The binder covered a largely helical surface of the HTH-type transcriptional activator RhaS from Paracoccaceae. This surface ran from a patch of aliphatic side chains, across a loop bearing a phenylalanine, to a helix lined with polar and charged residues.

Target sequence: MADFAAKLGVTPTHLTRVCKTACGFTAAELLTQHSLQRARRMLEDDGLKAVDIAKQLGFSTPAYFTRFIKTHASATPSELRNQAKAARLAAAR

Starting nanobody (VHH): EVQLVESGGGLVQAGGSLRLSCAASGSGSEVLPMGWYRQAPGKQRVVVASIFSTGLARYSNSVKGRFTISRDNAKNTVYLQMNSLKPEDTAVYYCWLLDLDLRGYWGQGTQVTVSS

In silico complex, binder last:
Amino acid sequence: MADFAAKLGVTPTHLTRVCKTACGFTAAELLTQHSLQRARRMLEDDGLKAVDIAKQLGFSTPAYFTRFIKTHASATPSELRNQAKAARLAAAR
Amino acid sequence: EVQLVESGGGLVQAGGSLRLSCAASGSGSEVLPMGWYRQAPGKQRVVVASIFSTGLARYSNSVKGRFTISRDNAKNTVYLQMNSLKPEDTAVYYCWLLDLDLRGYWGQGTQVTVSS
Repeated sequence: MADFAAKLGVTPTHLTRVCKTACGFTAAELLTQHSLQRARRMLEDDGLKAVDIAKQLGFSTPAYFTRFIKTHASATPSELRNQAKAARLAAAR
Repeated sequence: EVQLVESGGGLVQAGGSLRLSCAASGSGSEVLPMGWYRQAPGKQRVVVASIFSTGLARYSNSVKGRFTISRDNAKNTVYLQMNSLKPEDTAVYYCWLLDLDLRGYWGQGTQVTVSS
């Protein structure tokens, strides 16, 4: 619990309350979805390489980051970046 | 600040259906999960269903198989399709969400009344 709370930037007591009363998800599920949403946001920036995003999000290796994205988004980091680029181009029109 | 506006509540006979909607608005709509709580008369507010932008959803045991939560990420809108309604589903239904800092926001609620 404390490790997840630290990664999410909240107290363990707050995270426990959120998990029990607000959403019905485990702390691990919250961290997974939080990290995935941050990764998607960072991948929108063409200037950030996947290796640097992995470091900034606290993944020990780029391979771990790639496996995380494949596991939880059913896409590679490159595929997510292309999706984000397509969405930005559509919005700009 | 995030504002949540619910709609779709009302009076329905047992066995019937209702669809609730909730739109989130506000600057920096960095929303993690969205969902629904309900509060029956004299009871505590409890979670009904919640969903992440990825479509990962959870349901309370009392509504599994009868309710379906869905989300339109482009509109920051969450929906609750409630089928096979029972009198015990009578409650005020509240939309809620968590932002990326895990701060919670609540709507004002919409009444659902299921008559026998």

Residues are numbered sequentially along each chain, without an antibody numbering scheme. All structures and outcomes here were computed, and none was measured in an experiment.

At the start, the nanobody's CDR2 gathered around target F25, CDR1 lay along the helix carrying target Q33, H34, Q37 and R41, and CDR3 reached from that helix to target L8, V10 and V18. Each variant was made from, and compared with, the best design so far, called the reference.

## Variant 1: L98I, L100S

The CDR3 substitutions L98I and L100S were predicted to weaken binding greatly. L98 had rested on target V18, while L100 had packed against target H34 and Q37 and made a backbone hydrogen bond to H34. The variant could not be placed reliably on the target. Isoleucine branches closer to the backbone and serine offers little nonpolar surface, so either could have loosened the loop's fit. The starting design remained the reference.

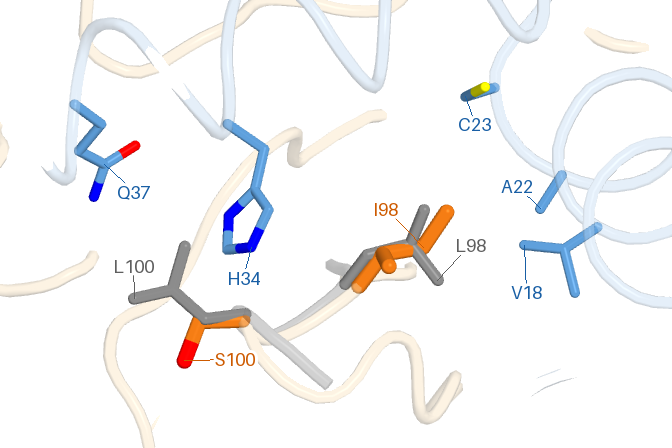
L98I and L100S near target V18, H34 and Q37, with old side chains in gray, new ones in orange and target residues in blue. Dashes in these pictures mark polar contacts in a single prediction; some don't hold up in repeat predictions, and the text doesn't count them.

## Variant 2: T54F, L100M, R103E

Predicted binding was stronger with T54F in CDR2 and L100M and R103E in CDR3. T54 had hydrogen bonded to target Q33, whereas F54 lay against target L36, R40, A73 and L80. M100 preserved the leucine's contacts, and position 103 had no lasting contact before or after. Burying an aromatic ring among nonpolar side chains and an arginine's aliphatic stem was the likeliest source of the gain, although T54F was not tried alone. All three substitutions were carried forward.

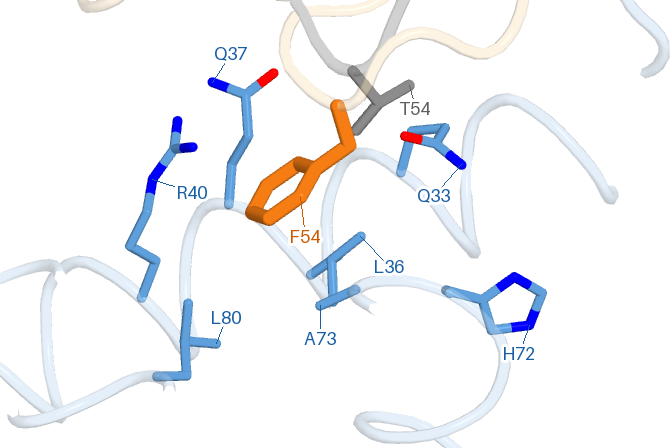
T54F with target Q33, L36, R40, A73 and L80.

## Variant 3: L102I

On its own, L102I in CDR3 was predicted to impair binding severely. L102 had packed against target L8, but the binder now shifted and I102 only grazed target R41. Binder E30 lost its salt bridge to that arginine, binder V31 moved its backbone hydrogen bond from target Q37 to Q33, and binder S27 gained a hydrogen bond to target E44. Since the two isomers are similarly hydrophobic, the position appeared sensitive to shape. L102 was retained.

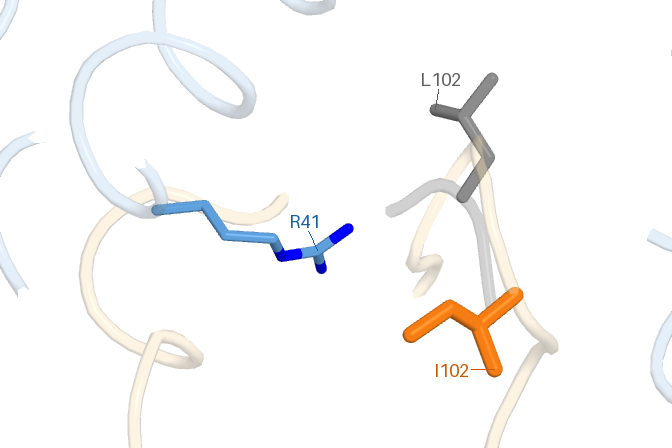
L102I and target R41, with the old binder laid onto the new pose.

## Variant 4: F52Y, F54L, R58Y

Combining F52Y, F54L and R58Y in CDR2 gave weaker predicted binding. Y52 kept the contacts with target F25, L30 and Q33. L54 still met target L36 and R40 but no longer reached A73 or L80. Y58 lay on target G24 and F25, without the arginine's salt bridge to target E29. Reduced packing at 54 and the missing charge pair were both plausible costs, and the reference stood.

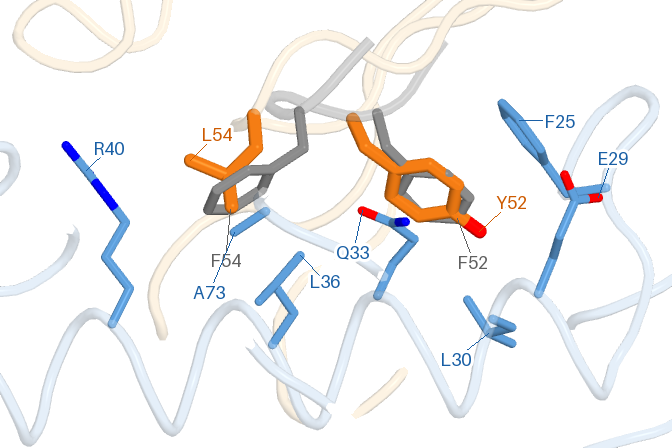
F54L and F52Y with target F25, L30, Q33, L36, R40 and A73.

## Variant 5: V31E

The single CDR1 substitution V31E was predicted to be highly deleterious. V31 had made a backbone hydrogen bond to target Q37, and no dependable arrangement emerged for the variant. Glutamate has the same backbone groups, so that contact alone did not explain the result. A longer, charged side chain next to binder E30 may have disturbed the loop. V31 stayed.

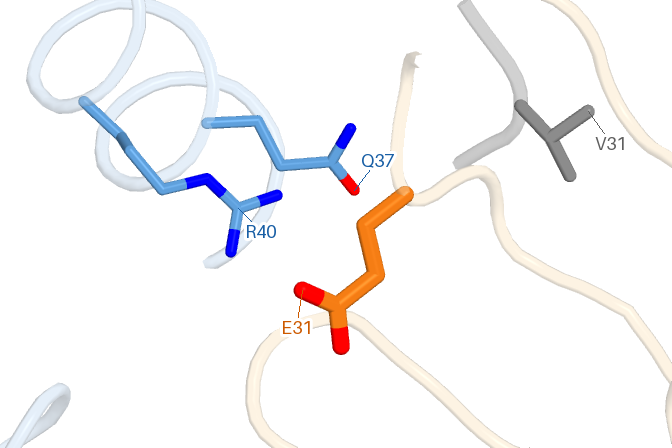
V31E near target Q37 and R40, with the variant laid onto the earlier design's pose.

## Variant 6: F52S, M100Y

With F52S in CDR2 and M100Y in CDR3, predicted binding was much weaker. F52 had spanned target F25, L30 and Q33, and M100 had lain against target H34 and Q37. The variant's placement was uncertain. Serine probably left a gap at the centre of the interface, and a rigid tyrosine may have fitted poorly where leucine and methionine had been accommodated. Neither substitution was kept.

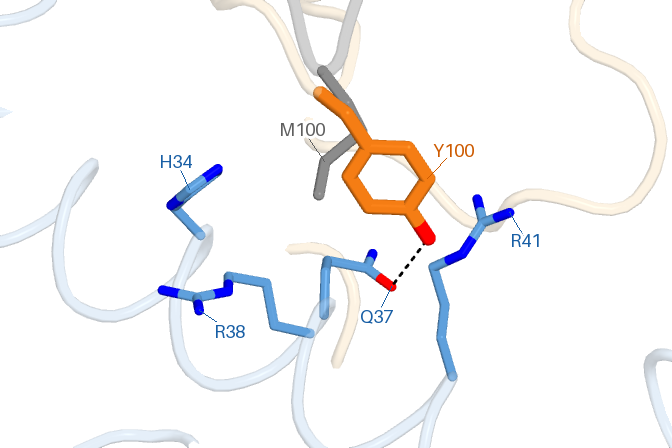
M100Y with target H34, Q37, R38 and R41.

## Variant 7: V31P, F54S, M100L

One substitution in each CDR, V31P, F54S and M100L, together were predicted to weaken binding sharply, leaving no trustworthy model of the complex. Proline restricts the backbone and lacks an amide hydrogen, which could have upset the loop where it bonded to target Q37. Serine could hardly replace the ring against target L36, R40, A73 and L80. M100L merely restored the starting residue and seemed the least likely cause. The reference was unchanged.

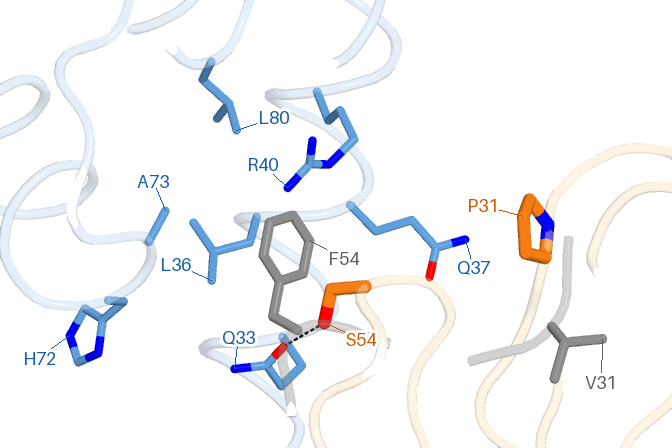
F54S and V31P with target L36, Q37, R40, A73 and L80.

## Variant 8: S50Y, L56K, R58V

The CDR2 set S50Y, L56K and R58V was predicted to be roughly neutral. Y50 stayed against target F25 but lacked the serine's hydrogen bond to the backbone of target C23. V58 made no persistent contact, while K56 gave up the leucine's packing on target F25 and Q33 and took over the salt bridge to target E29. Binder P33 and W96 also gained contact with target F25. Neighbouring positions thus seemed able to share the jobs of covering the ring and pairing with the acid. The variant was not adopted.

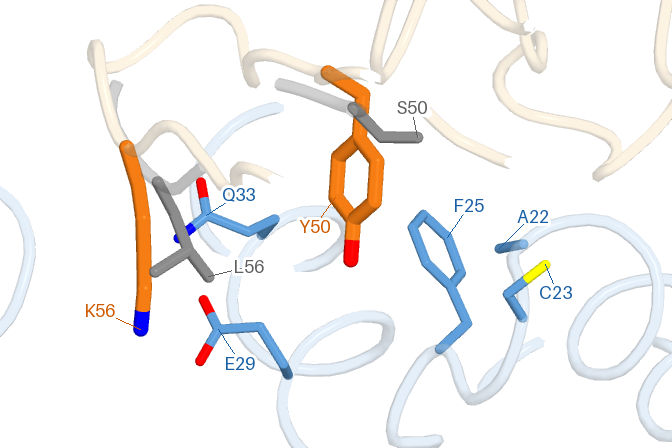
S50Y and L56K with target C23, F25, E29 and Q33.

## Variant 9: S50R, F52S, F54V

Predicted binding was far weaker after S50R, F52S and F54V in CDR2, and the binder found no convincing position. The variant removed both the ring that met target F25, L30 and Q33 and the ring that reached target A73 and L80. It also put a long, charged side chain where serine had adjoined target C23 and F25. Lost aromatic packing was a reasonable explanation, but the effects could not be separated. None of these substitutions went forward.

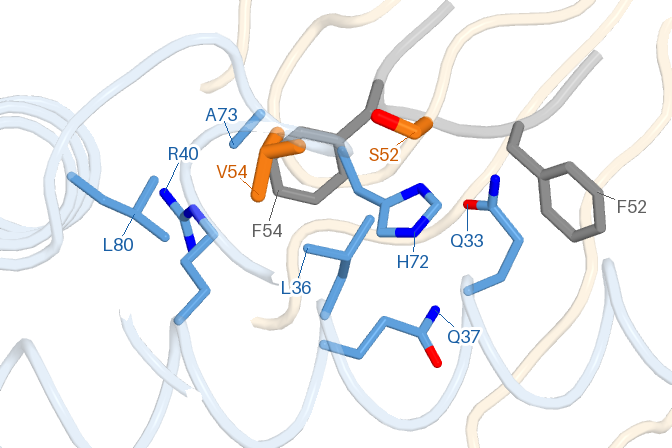
F54V and F52S with target Q33, L36, R40, A73 and L80.

## Variant 10: S50W, F54V, M100N

S50W and F54V in CDR2, with M100N in CDR3, were predicted to impair binding greatly. The modelled complex was too uncertain to show new contacts. Valine was probably too short to fill the site between target L36 and L80, and asparagine offered less nonpolar surface to target H34 and Q37. Tryptophan may have crowded target F25, although variant 8 had accommodated tyrosine at 50. The reference held.

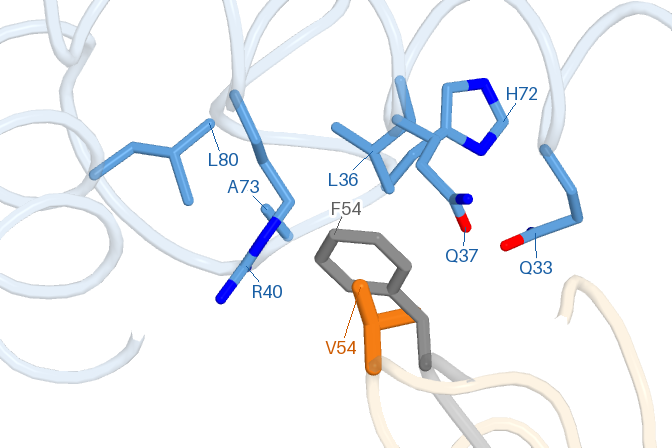
F54V with target L36, R40, A73 and L80.

## Variant 11: S50G, G104S

Pairing S50G in CDR2 with G104S in CDR3 was predicted to improve binding. G50 gave up the hydrogen bond to the backbone of target C23 and only brushed target C23 and F25. S104 lightly touched target T21, where glycine had made no regular contact. In the binder's framework, V47 gained packing on target C23, while Y37 lost its contacts with target A22. The target loop may have settled differently against the framework, but the contacts did not clearly explain the gain. This variant became the reference.

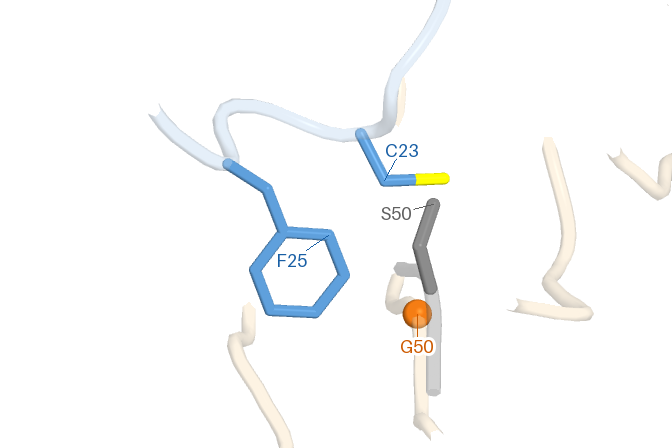
S50G with target C23 and F25.

## Variant 12: R58L, L102V

Together, R58L in CDR2 and L102V in CDR3 were predicted to be strongly deleterious, and no reliable binding geometry remained. R58 had covered target F25 and formed a salt bridge with target E29, which leucine cannot do. L102 had packed against target L8 and V10, with a backbone hydrogen bond to target H14. The result echoed L102I and was consistent with β-branching being unsuitable there, though the lost charge may have contributed. Both substitutions were discarded.

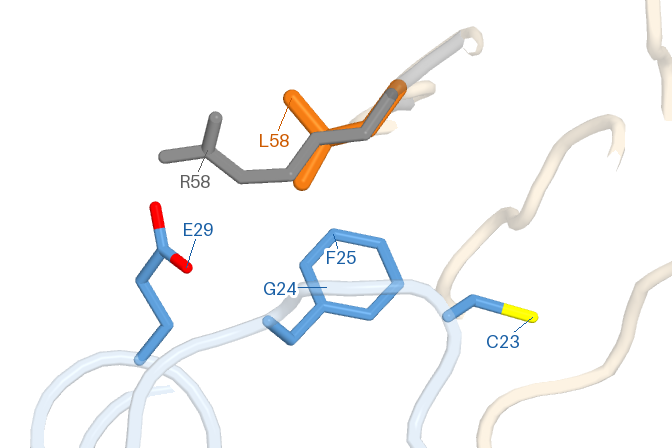
R58L near target G24, F25 and E29, with the variant laid onto the earlier design's pose.

## Variant 13: G50S, F54S, M100L

The reversions G50S and M100L, combined with F54S, were predicted to weaken binding. S54 hydrogen bonded to target Q33, as the original threonine had, in place of packing against target L36, Q37, R40, A73 and L80. Binder E30 and S53 also lost their polar contacts with target R40. S50 made only glancing contact, and L100 held target H34 but no longer Q37. A hydrogen bond again seemed a poor exchange for the ring, although the reversions may have shared the cost. The reference was kept.

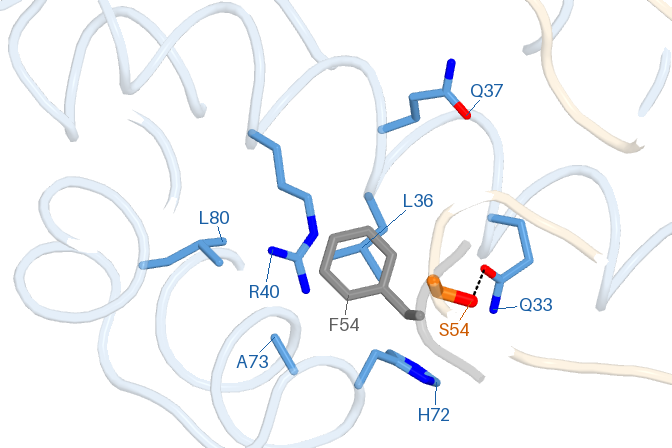
F54S with target Q33, L36, Q37, R40, A73 and L80.

## Variant 14: L56G, R58I

L56G and R58I in CDR2 made predicted binding much weaker. L56 had lain across target F25, E29 and Q33, whereas glycine scarcely reached F25. I58 packed against target G24 and F25 but could not pair with target E29. In CDR1, E30 and L32 lost contacts with target Q37, and E30 its salt bridge to target R40. Unlike variant 8, this one supplied no replacement positive charge and left no side chain at 56, which may explain the difference. It was not carried forward.

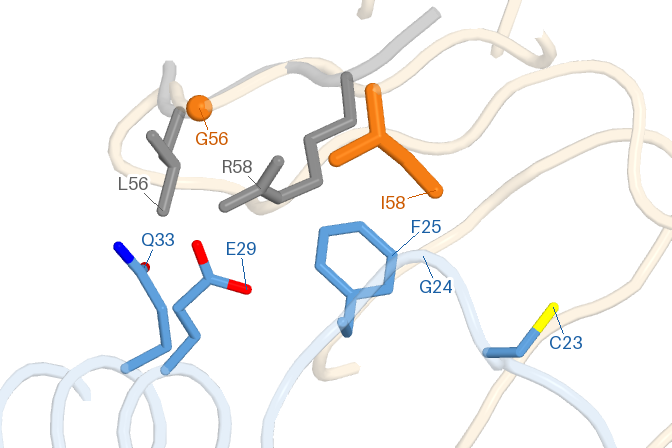
R58I and L56G with target G24, F25, E29 and Q33.

## Variant 15: P33L

P33L in CDR1 was predicted to strengthen binding. Proline had only skimmed target F25, while leucine packed against both that ring and target A22. As the sole substitution, it earned the credit, probably by extending nonpolar contact with the target loop, though a freer backbone may also have helped. The gain came even though binder E30 lost its salt bridge to target R40 and binder L32 its contact with target Q37, suggesting that neither was essential. L33 entered the reference.

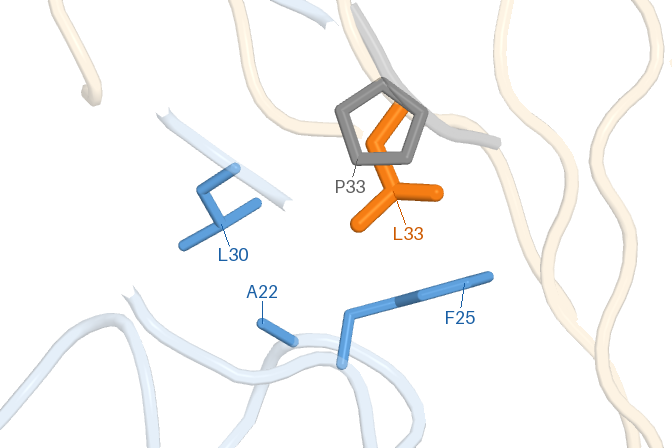
P33L with target A22, F25 and L30.

## Variant 16: D101S

Predicted binding was essentially unchanged by D101S in CDR3. Aspartate and serine both made only marginal contact with target V10 and H14, so the negative charge appeared to matter little. D101 was retained.

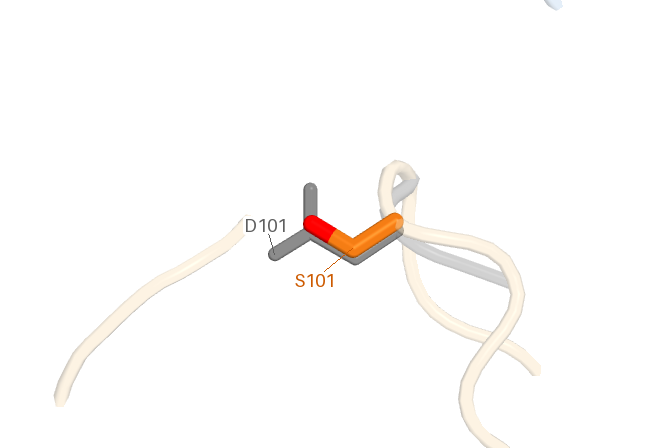
D101S, with no target residue close enough to be drawn.

## The resulting design

Variant 15 was the best design overall, carrying P33L, S50G, T54F, L100M, R103E and G104S. Its predicted binding was much stronger than that of the starting nanobody, and its interface was modelled with confidence.

Final sequence: EVQLVESGGGLVQAGGSLRLSCAASGSGSEVLLMGWYRQAPGKQRVVVAGIFSFGLARYSNSVKGRFTISRDNAKNTVYLQMNSLKPEDTAVYYCWLLDMDLESYWGQGTQVTVSS

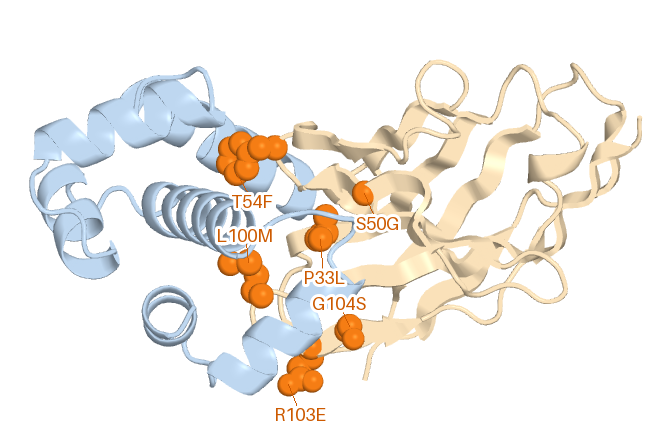
The whole final complex, with the target in pale blue, the binder in pale orange and side chains that differ from the start as orange spheres.

## What the predictions favored

The predictions favored a large hydrophobic side chain at binder position 54, with phenylalanine the best of those tried, reaching from target L36 and R40 to A73 and L80. They also favored nonpolar cover for target F25 from binder L33, F52 and L56, and a positive charge beside target E29, supplied by R58 or, in one combination, K56. Glycine at 50 was favored together with serine at 104, while position 101 accepted either aspartate or serine.

In CDR3, the preferred residues were leucine at 102 against target L8 and V10, and methionine or leucine at 100 against target H34. Binder E30, V31 and S53 supplied polar contacts along target Q37, R40 and R41. Binder Y37, V47 and W96 held the target's T21 to C23 stretch, though they were never varied.

The clearest substitutions to avoid were V31E and L102I, each predicted to be highly deleterious alone. Evidence from combined substitutions also argued against small residues at 52 or 54, small polar residues at 100, and leaving target E29 without a charged partner.